# Shaping a nanobody against a Cryptococcus Roadblock/LAMTOR2 domain protein

Target sequence: MEQLASHPNVIGTIILSRTDNAIIKTTGNVFDGEGGKRYAAAVENIVKSVADALAACTDGEKDELRFMRIRTMKHELIITPDEKYILVVLQDPGQ

Starting nanobody: QVQLQESGGGLVQAGGSLRLSCAASGGSFRLLVLGWFRQAPGKEREFVAASSSVGGSTYYADSVRGRFTISRDNAKNTVYLEMNSLKPEDTAVYYCAALWPSVSGGRLTYEDAFWGQGTQVTVSS

Predicted complex (target, then binder):
Amino acid sequence: MEQLASHPNVIGTIILSRTDNAIIKTTGNVFDGEGGKRYAAAVENIVKSVADALAACTDGEKDELRFMRIRTMKHELIITPDEKYILVVLQDPGQ
Amino acid sequence: QVQLQESGGGLVQAGGSLRLSCAASGGSFRLLVLGWFRQAPGKEREFVAASSSVGGSTYYADSVRGRFTISRDNAKNTVYLEMNSLKPEDTAVYYCAALWPSVSGGRLTYEDAFWGQGTQVTVSS
């Protein structure tokens, strides 16, 4: 029990489908209703923009965005895309 | 949809070792919290071990800590449970479980988990 309690304070999670950007599942009150929709749209834009920017840095070499950690003053946003889904975790920044 | 298939169960003498495998298909394996539960006849299903998708943390029930090791191979979509120093009390059907990470700090619960069909482990004295 105590080993599990030592993890960062997770505020919410979102599972996004990449094929239609639908929200598959959310946890955490921050993502109820419109909160979840706003974060899902923001993450979609972030993932696309970062992937496009990085692709511009390579001469057509195949690569995949696999993990992003974005820390702001209030939060840490962890984004883990794969082929079908994006896992989004919002948590306290840790430090 | 994630589908899970356990293998590697069997009969083993006390003090022996056994390795369980759980192959996953139809989902994004590396994003999932993966774990093992077990159920002895007439008893409730109990948590054994879990491997978190984020951070790579592992968790164990007190009854198995130090004897069992969970690991995962994302390339093969497989989670393993290495069981050493087996005791007759470890006799049970072992179930593989998977779930999306949540605010529960990665604690695996059977209410929201995808389950395999189970594999029997029998430890003779």

The nanobody initially rests on the target's strands and neighboring loops. CDR1 lies over target Thr80, Asp82, Tyr85 and Leu87, CDR2 meets Leu4 and His7, and CDR3 reaches Leu4, Val10, Ile15 and Thr27. Numbering is sequential along each chain.

All structures and outcomes here come from computation, not experiment. Each step changes the template, the best design so far. Substituted residues belong to the binder, and the partners they touch belong to the target.

## CDR3 and the target's N-terminal strand

CDR3's Leu99 and Tyr110 have no lasting target contact. After L99F and Y110L, how well does this binder bind?

Probably far better than before, and it becomes the template. In a shifted pose, both new side chains lie against target Leu4, while binder Leu110 and Leu108 form backbone hydrogen bonds with Glu2 and Leu4. The gain likely comes from pairing with this strand and burying its leucine, though neither substitution is tested alone.

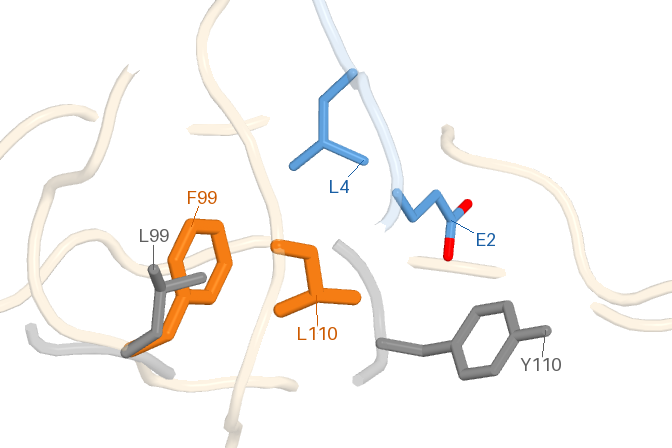
Y110L and L99F near target Glu2 and Leu4, with the old binder overlaid on the new pose (old side chains gray, new orange, target blue). These views use one predicted model apiece and draw its polar contacts as dashes; only those that persist from model to model count as bonds in the text.

Binder Gly55 grazes Arg69, Ser104 hydrogen-bonds to Gln3, Thr109 touches Met1 and Gln3, and Leu110 holds Glu2 and Leu4. Is the set G55L, S104G, T109V and L110Y an upgrade?

No, it is predicted to be a sideways move, so the template stays. Leu55 reaches Val89 and Val109 adds Glu2, but Gly104 loses its bond, perhaps offsetting them. Tyr110 keeps leucine's contacts, so strand pairing does not require leucine here.

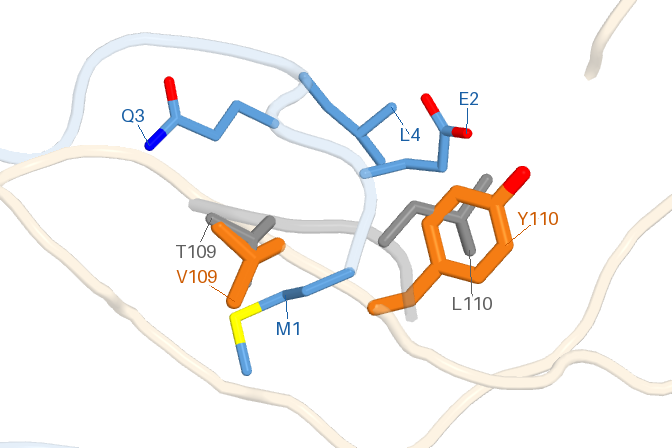
L110Y and T109V beside target Met1 through Leu4.

## The edges of the site

Binder Leu31 nestles among Thr80, Asp82, Tyr85 and Leu87. Val103 touches Val10 and bonds to Thr27, Gly106 pairs with His7's backbone, and Glu111 forms a salt bridge with Lys25. What is the verdict on L31E, V103I, G106A and E111N?

Unfavorable: predicted binding is much weaker, and no reliable pose emerges. Placing a negative charge beside Asp82 and removing Lys25's charged partner are both plausible causes.

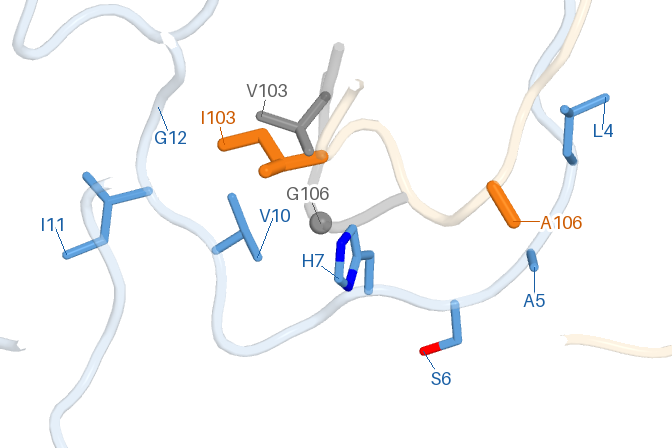
V103I and G106A, overlaid on the earlier pose, near target Leu4 through His7 and Val10.

CDR1's Ser28 hydrogen-bonds to Asp82, while Gly106, Thr109 and Leu110 line the N-terminal stretch. With S28Y, G106D, T109V and L110R, would binding get stronger?

No, it is predicted to weaken sharply, leaving the binder's placement uncertain. Tyrosine may be too bulky beside Asp82, and arginine is a poor match for greasy Leu4.

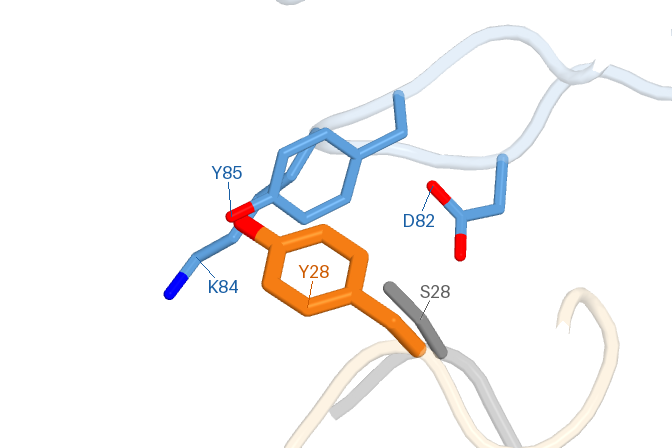
S28Y, overlaid on the earlier pose, near target Asp82, Lys84 and Tyr85.

Binder Gly106 bonds to His7, and Glu111 pairs with Lys25. After G106N and E111K, how well does it bind?

Probably less well. The pose moves, both new residues disengage, and binder Leu108 loses its bond to Leu4. The charge reversal may drive CDR3 away from Lys25.

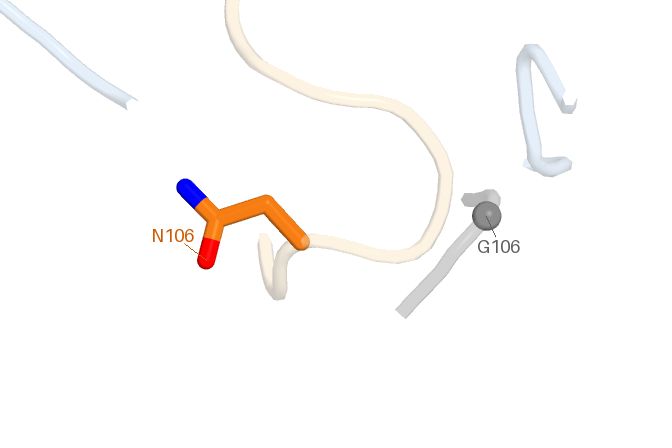
G106N, with the old binder overlaid on the new pose and no target residue close enough to draw.

In CDR2, Val54 touches Val89 and Tyr59 bonds to His7. In CDR3, Trp100 covers Ile15 and Tyr85, and Val103 meets Val10. Are V54I, Y59V, W100P and V103Y an upgrade?

No, they are a large predicted downgrade, with no dependable pose. Losing two aromatic contacts probably hurts, and proline could distort the loop.

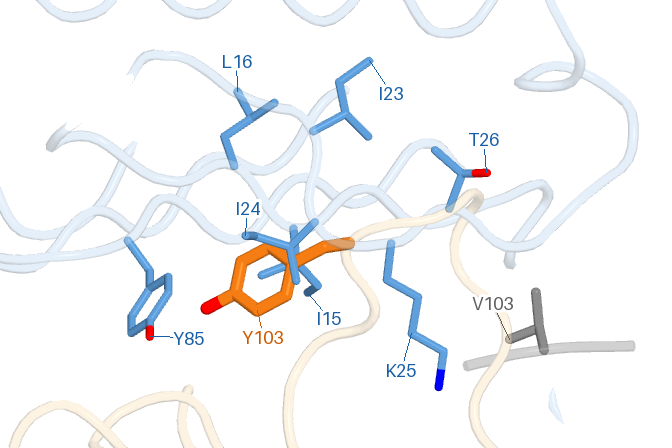
V103Y, overlaid on the earlier pose, near target Ile15, Lys25 and Tyr85.

Binder Ser28 bonds to Asp82, and Ser104 to Gln3. What is the verdict on S28N and S104Y?

Unfavorable: much weaker modelled binding. Asn28 keeps its bond, but Tyr104 trades its own for contact with Met1, and binder Leu110 leaves Leu4. The large ring may disturb CDR3's fit.

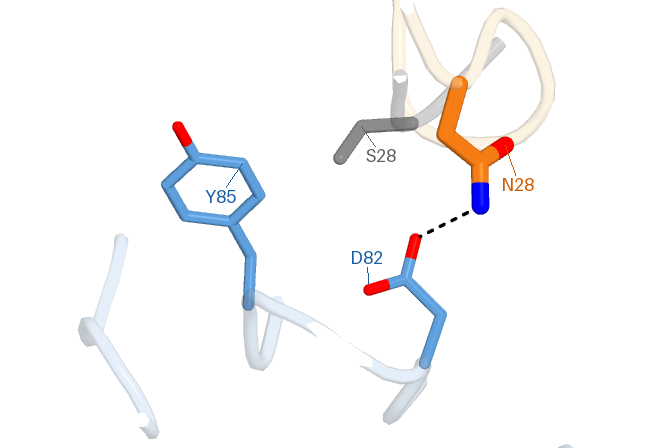
S28N beside target Asp82 and Tyr85.

## CDR2 and CDR3 around target His7

Binder Val54 touches Val89, Ser57 has no steady partner, Arg107 meets Gln3 and Ala5, and Thr109 meets Met1 and Gln3. Would V54A, S57R, R107Y and T109V strengthen binding?

Yes, it is predicted to get stronger, and this becomes the template. Ala54 retains Val89, Arg57 hydrogen-bonds to His7, Tyr107 adds Ser6, and Val109 adds Glu2. Longer reach at 57 and a flat ring along the strand plausibly help, though the credit cannot be divided.

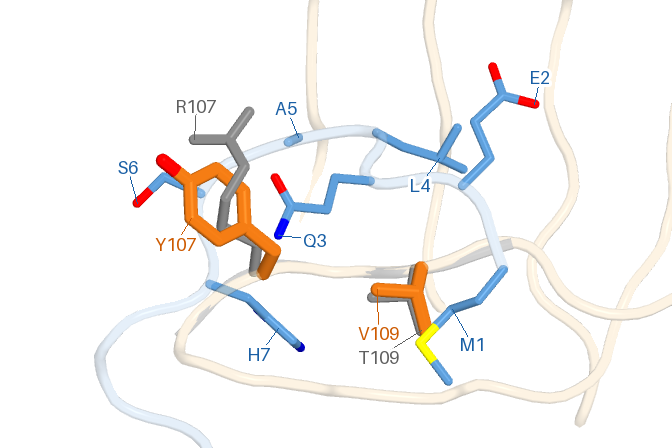
R107Y and T109V along target Met1 through His7.

Binder Ser102 and Glu111 both engage Lys25, Tyr107 spans Gln3, Ala5 and Ser6, and Leu110 touches Leu4. After S102T, Y107R, L110Y and E111G, how well does it bind?

Probably far less well. Arg107 and Tyr110 keep their predecessors' partners, and Thr102 touches Lys25 and Thr27. However, both polar links to Lys25 vanish, which may explain the drop.

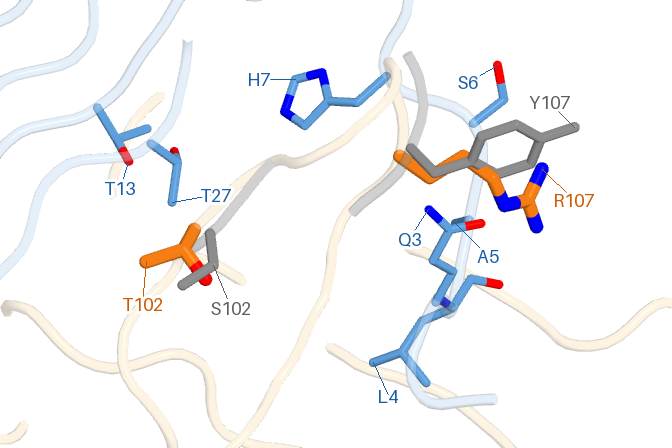
Y107R and S102T near target Gln3 through His7, Thr13 and Thr27.

## CDR1 and the target's Leu87 patch

Binder Leu31 occupies the Thr80–Leu87 patch, Val109 and Leu110 follow the N-terminal strand, and Glu111 holds Lys25. Are L31I, V109R, L110F and E111G an upgrade?

No, the prediction is a steep downgrade without a trustworthy pose. The bridging glutamate is gone again, and isoleucine's branching near the backbone may fit the patch poorly.

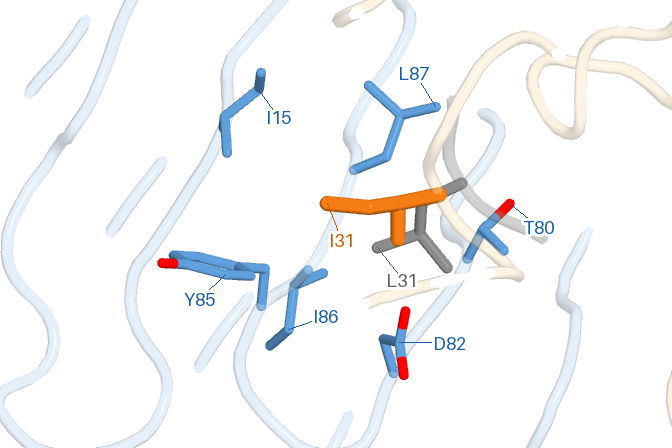
L31I among target Thr80, Asp82, Tyr85 and Leu87.

Binder Leu31 touches Tyr85 and Leu87, and Glu111 bridges to Lys25. What is the verdict on L31W and E111D?

Unfavorable: computed binding is far weaker, and the pose is unresolved. Tryptophan may overfill the patch, or aspartate may be too short despite keeping the charge.

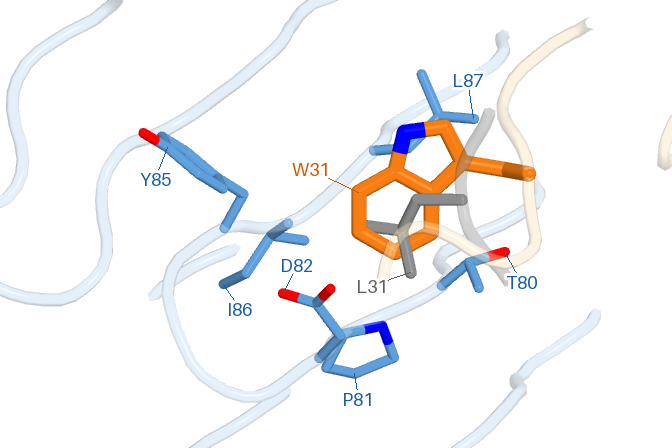
L31W near target Thr80, Asp82, Tyr85 and Leu87.

## The target's central strands and their neighbors

Binder Ser53 skims Leu87, Arg57 bonds to His7, Tyr107 spans Gln3, Ala5 and Ser6, and Leu110 touches Leu4. Would S53G, R57S, Y107R and L110F strengthen binding?

No, it is expected to weaken greatly. Phe110 keeps its contacts, but Gly53 and Ser57 have none, Arg107 only brushes the strand, and binder Tyr59 loses its His7 bond. A looser grip around His7 seems responsible.

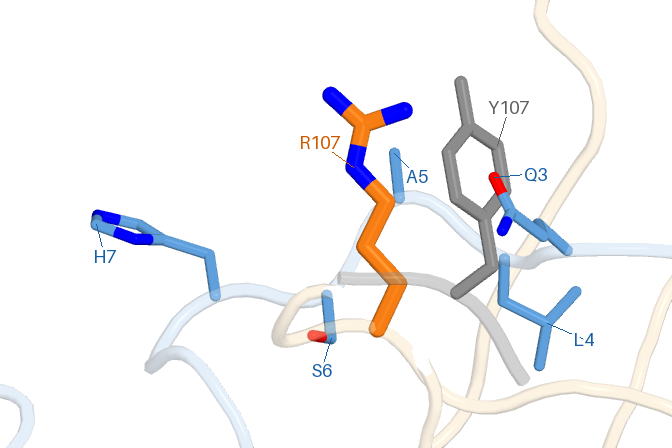
Y107R beside target Gln3 through His7.

CDR1's Leu32 and Val33 lack steady partners, Gly55 grazes Arg69 and Ile78, and Ser102 bonds to Lys25. After L32Y, V33T, G55L and S102T, how well does it bind?

Probably better, making this the template. Leu55 reaches His7 and Val89, Thr102 meets Ile15 and Thr27, and binder Trp100 adds Leu87. Added nonpolar contact seems to outweigh lost hydrogen bonds, including Arg57's. Any effect of Tyr32 and Thr33 appears indirect, since neither engages the target.

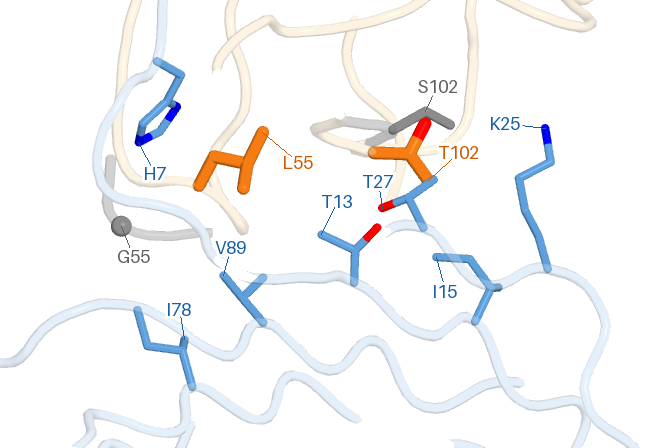
S102T and G55L near target His7, Ile15, Thr27 and Val89.

Binder Tyr107 lies along Gln3, Ala5 and Ser6, and Leu108 pairs with the backbone of Leu4 and Ala5. Are Y107D and L108K an upgrade?

No, they are a major predicted downgrade. The pose changes and both residues lose contact, suggesting that these charges suit the largely uncharged stretch badly.

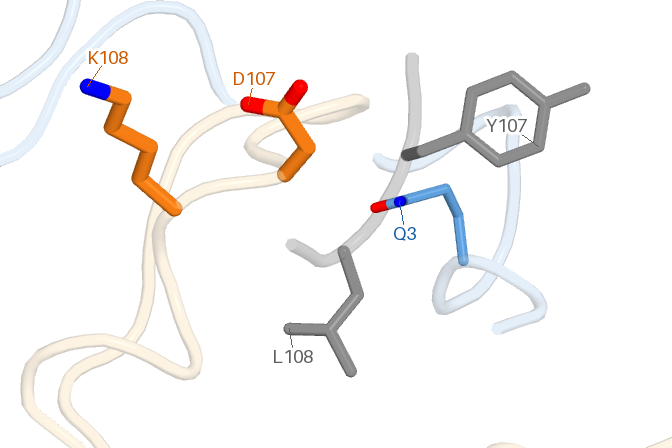
Y107D and L108K near target Gln3, with the old binder overlaid on the new pose.

Binder Ser104 touches Thr27, and Leu108 pairs with Leu4 and Ala5. What is the verdict on S104T and L108F?

Unfavorable: much weaker predicted binding. Thr104 hardly reaches Thr27, and Phe108 touches Leu4, Ala5 and Ser6 without the backbone bonds. Hydrophobicity alone seems insufficient, perhaps because the ring pries the strands apart.

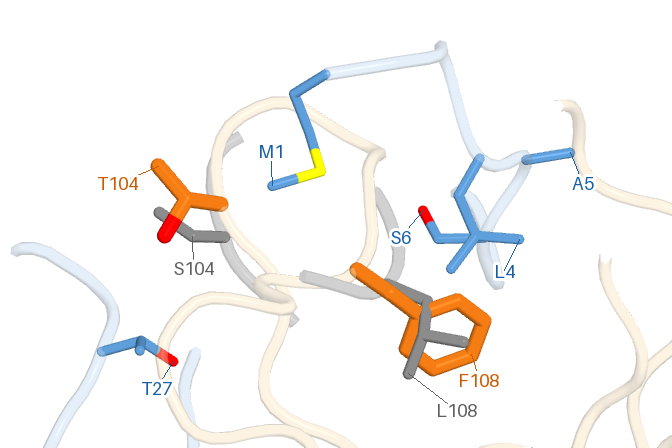
L108F and S104T near target Leu4, Ala5, Ser6 and Thr27.

Binder Leu31 reaches Leu87, Thr102 meets Ile15 and Thr27, and Tyr107 and Val109 cover the N-terminal strand. Would L31I, T102I, Y107R and V109R strengthen binding?

No, it is predicted to weaken considerably. Ile31 loses Leu87, Ile102 touches only Lys25, Arg107 keeps only Ala5, and Arg109 disengages. These scattered losses probably add up.

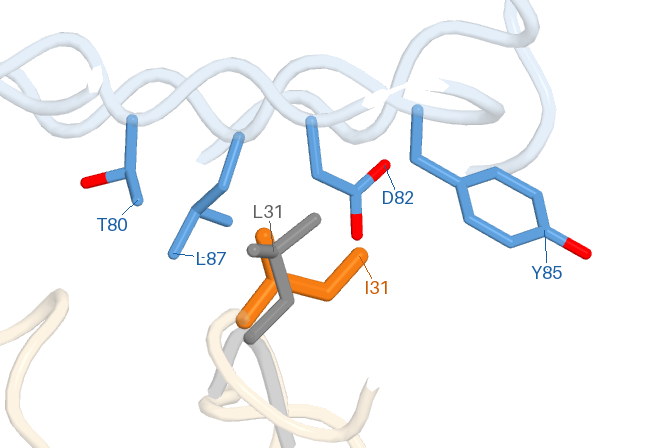
L31I beside target Thr80, Asp82, Tyr85 and Leu87.

Binder Thr102 touches Ile15 and Thr27, and Ser104 touches Thr27. After T102V and S104N, how well does it bind?

Probably about as well, so the template stays. Val102 exchanges Ile15 for Lys25, and Asn104 adds Met1. Valine's similar shape suggests that threonine's hydroxyl matters little here.

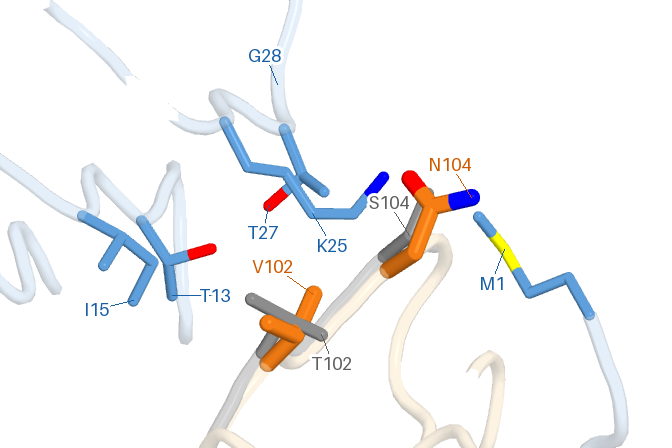
T102V and S104N near target Met1, Ile15, Lys25 and Thr27.

Binder Leu31 fills its patch, Arg57 and Gly106 meet His7, and Leu110 holds Glu2 and Leu4. Are L31V, R57K, G106D and L110I an upgrade?

No, they are a predicted downgrade. Lys57, Asp106 and Ile110 preserve the old contacts, but the shorter Val31 loses Thr80 and Tyr85, making it the likeliest cause.

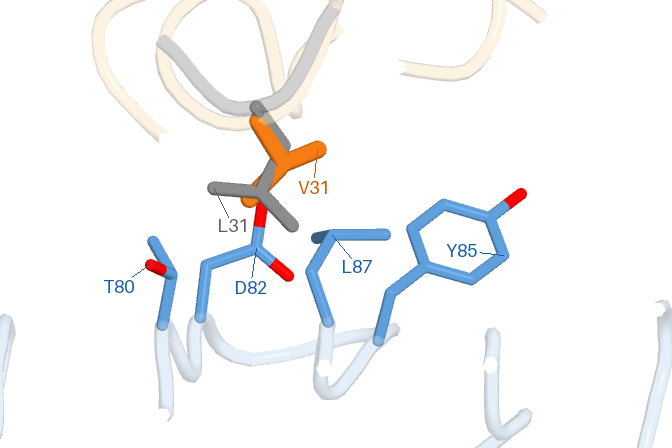
L31V near target Thr80, Asp82, Tyr85 and Leu87.

## What the target wants

The best design carries L99F and Y110L, then V54A, S57R, R107Y and T109V, then L32Y, V33T, G55L and S102T. It has a confidently modelled interface and is predicted to bind far better than the start.

Final nanobody: QVQLQESGGGLVQAGGSLRLSCAASGGSFRLYTLGWFRQAPGKEREFVAASSSALGRTYYADSVRGRFTISRDNAKNTVYLEMNSLKPEDTAVYYCAAFWPTVSGGYLVLEDAFWGQGTQVTVSS

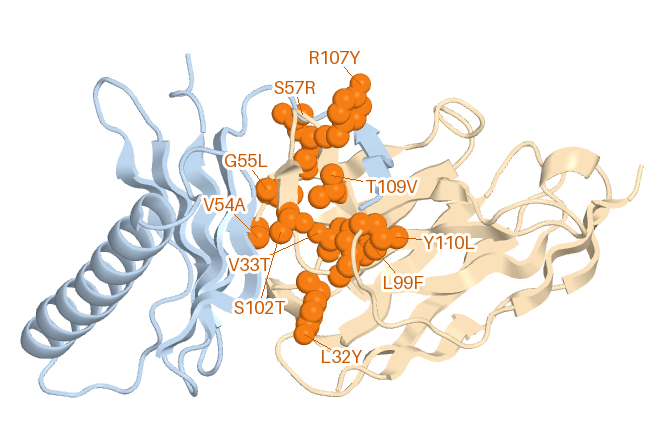
The final complex, with the target pale blue, the binder pale orange and side chains changed from the start as orange spheres.

The predictions favor a CDR3 that pairs with the target's N-terminal strand through the backbones of binder Gly106, Leu108 and Leu110. They favor tyrosine at 107 and a hydrophobic enclosure for target Leu4, supplied by binder Phe99, Leu108, Leu110 and framework Phe37 and Phe47.

Elsewhere, they favor binder Leu31 and Trp100 over target Tyr85 and Leu87, with Leu55, Arg57 and Tyr59 around target His7. Small side chains suit binder positions 28, 102 and 104, and Glu111 complements target Lys25.

Every variant replacing binder Leu31 or Glu111 fares worse in the models, although substitutions always come in groups, so individual blame remains an inference. The predictions also discourage charges at 107–109, large rings at 104 or 108, and changes that break the strand pairing.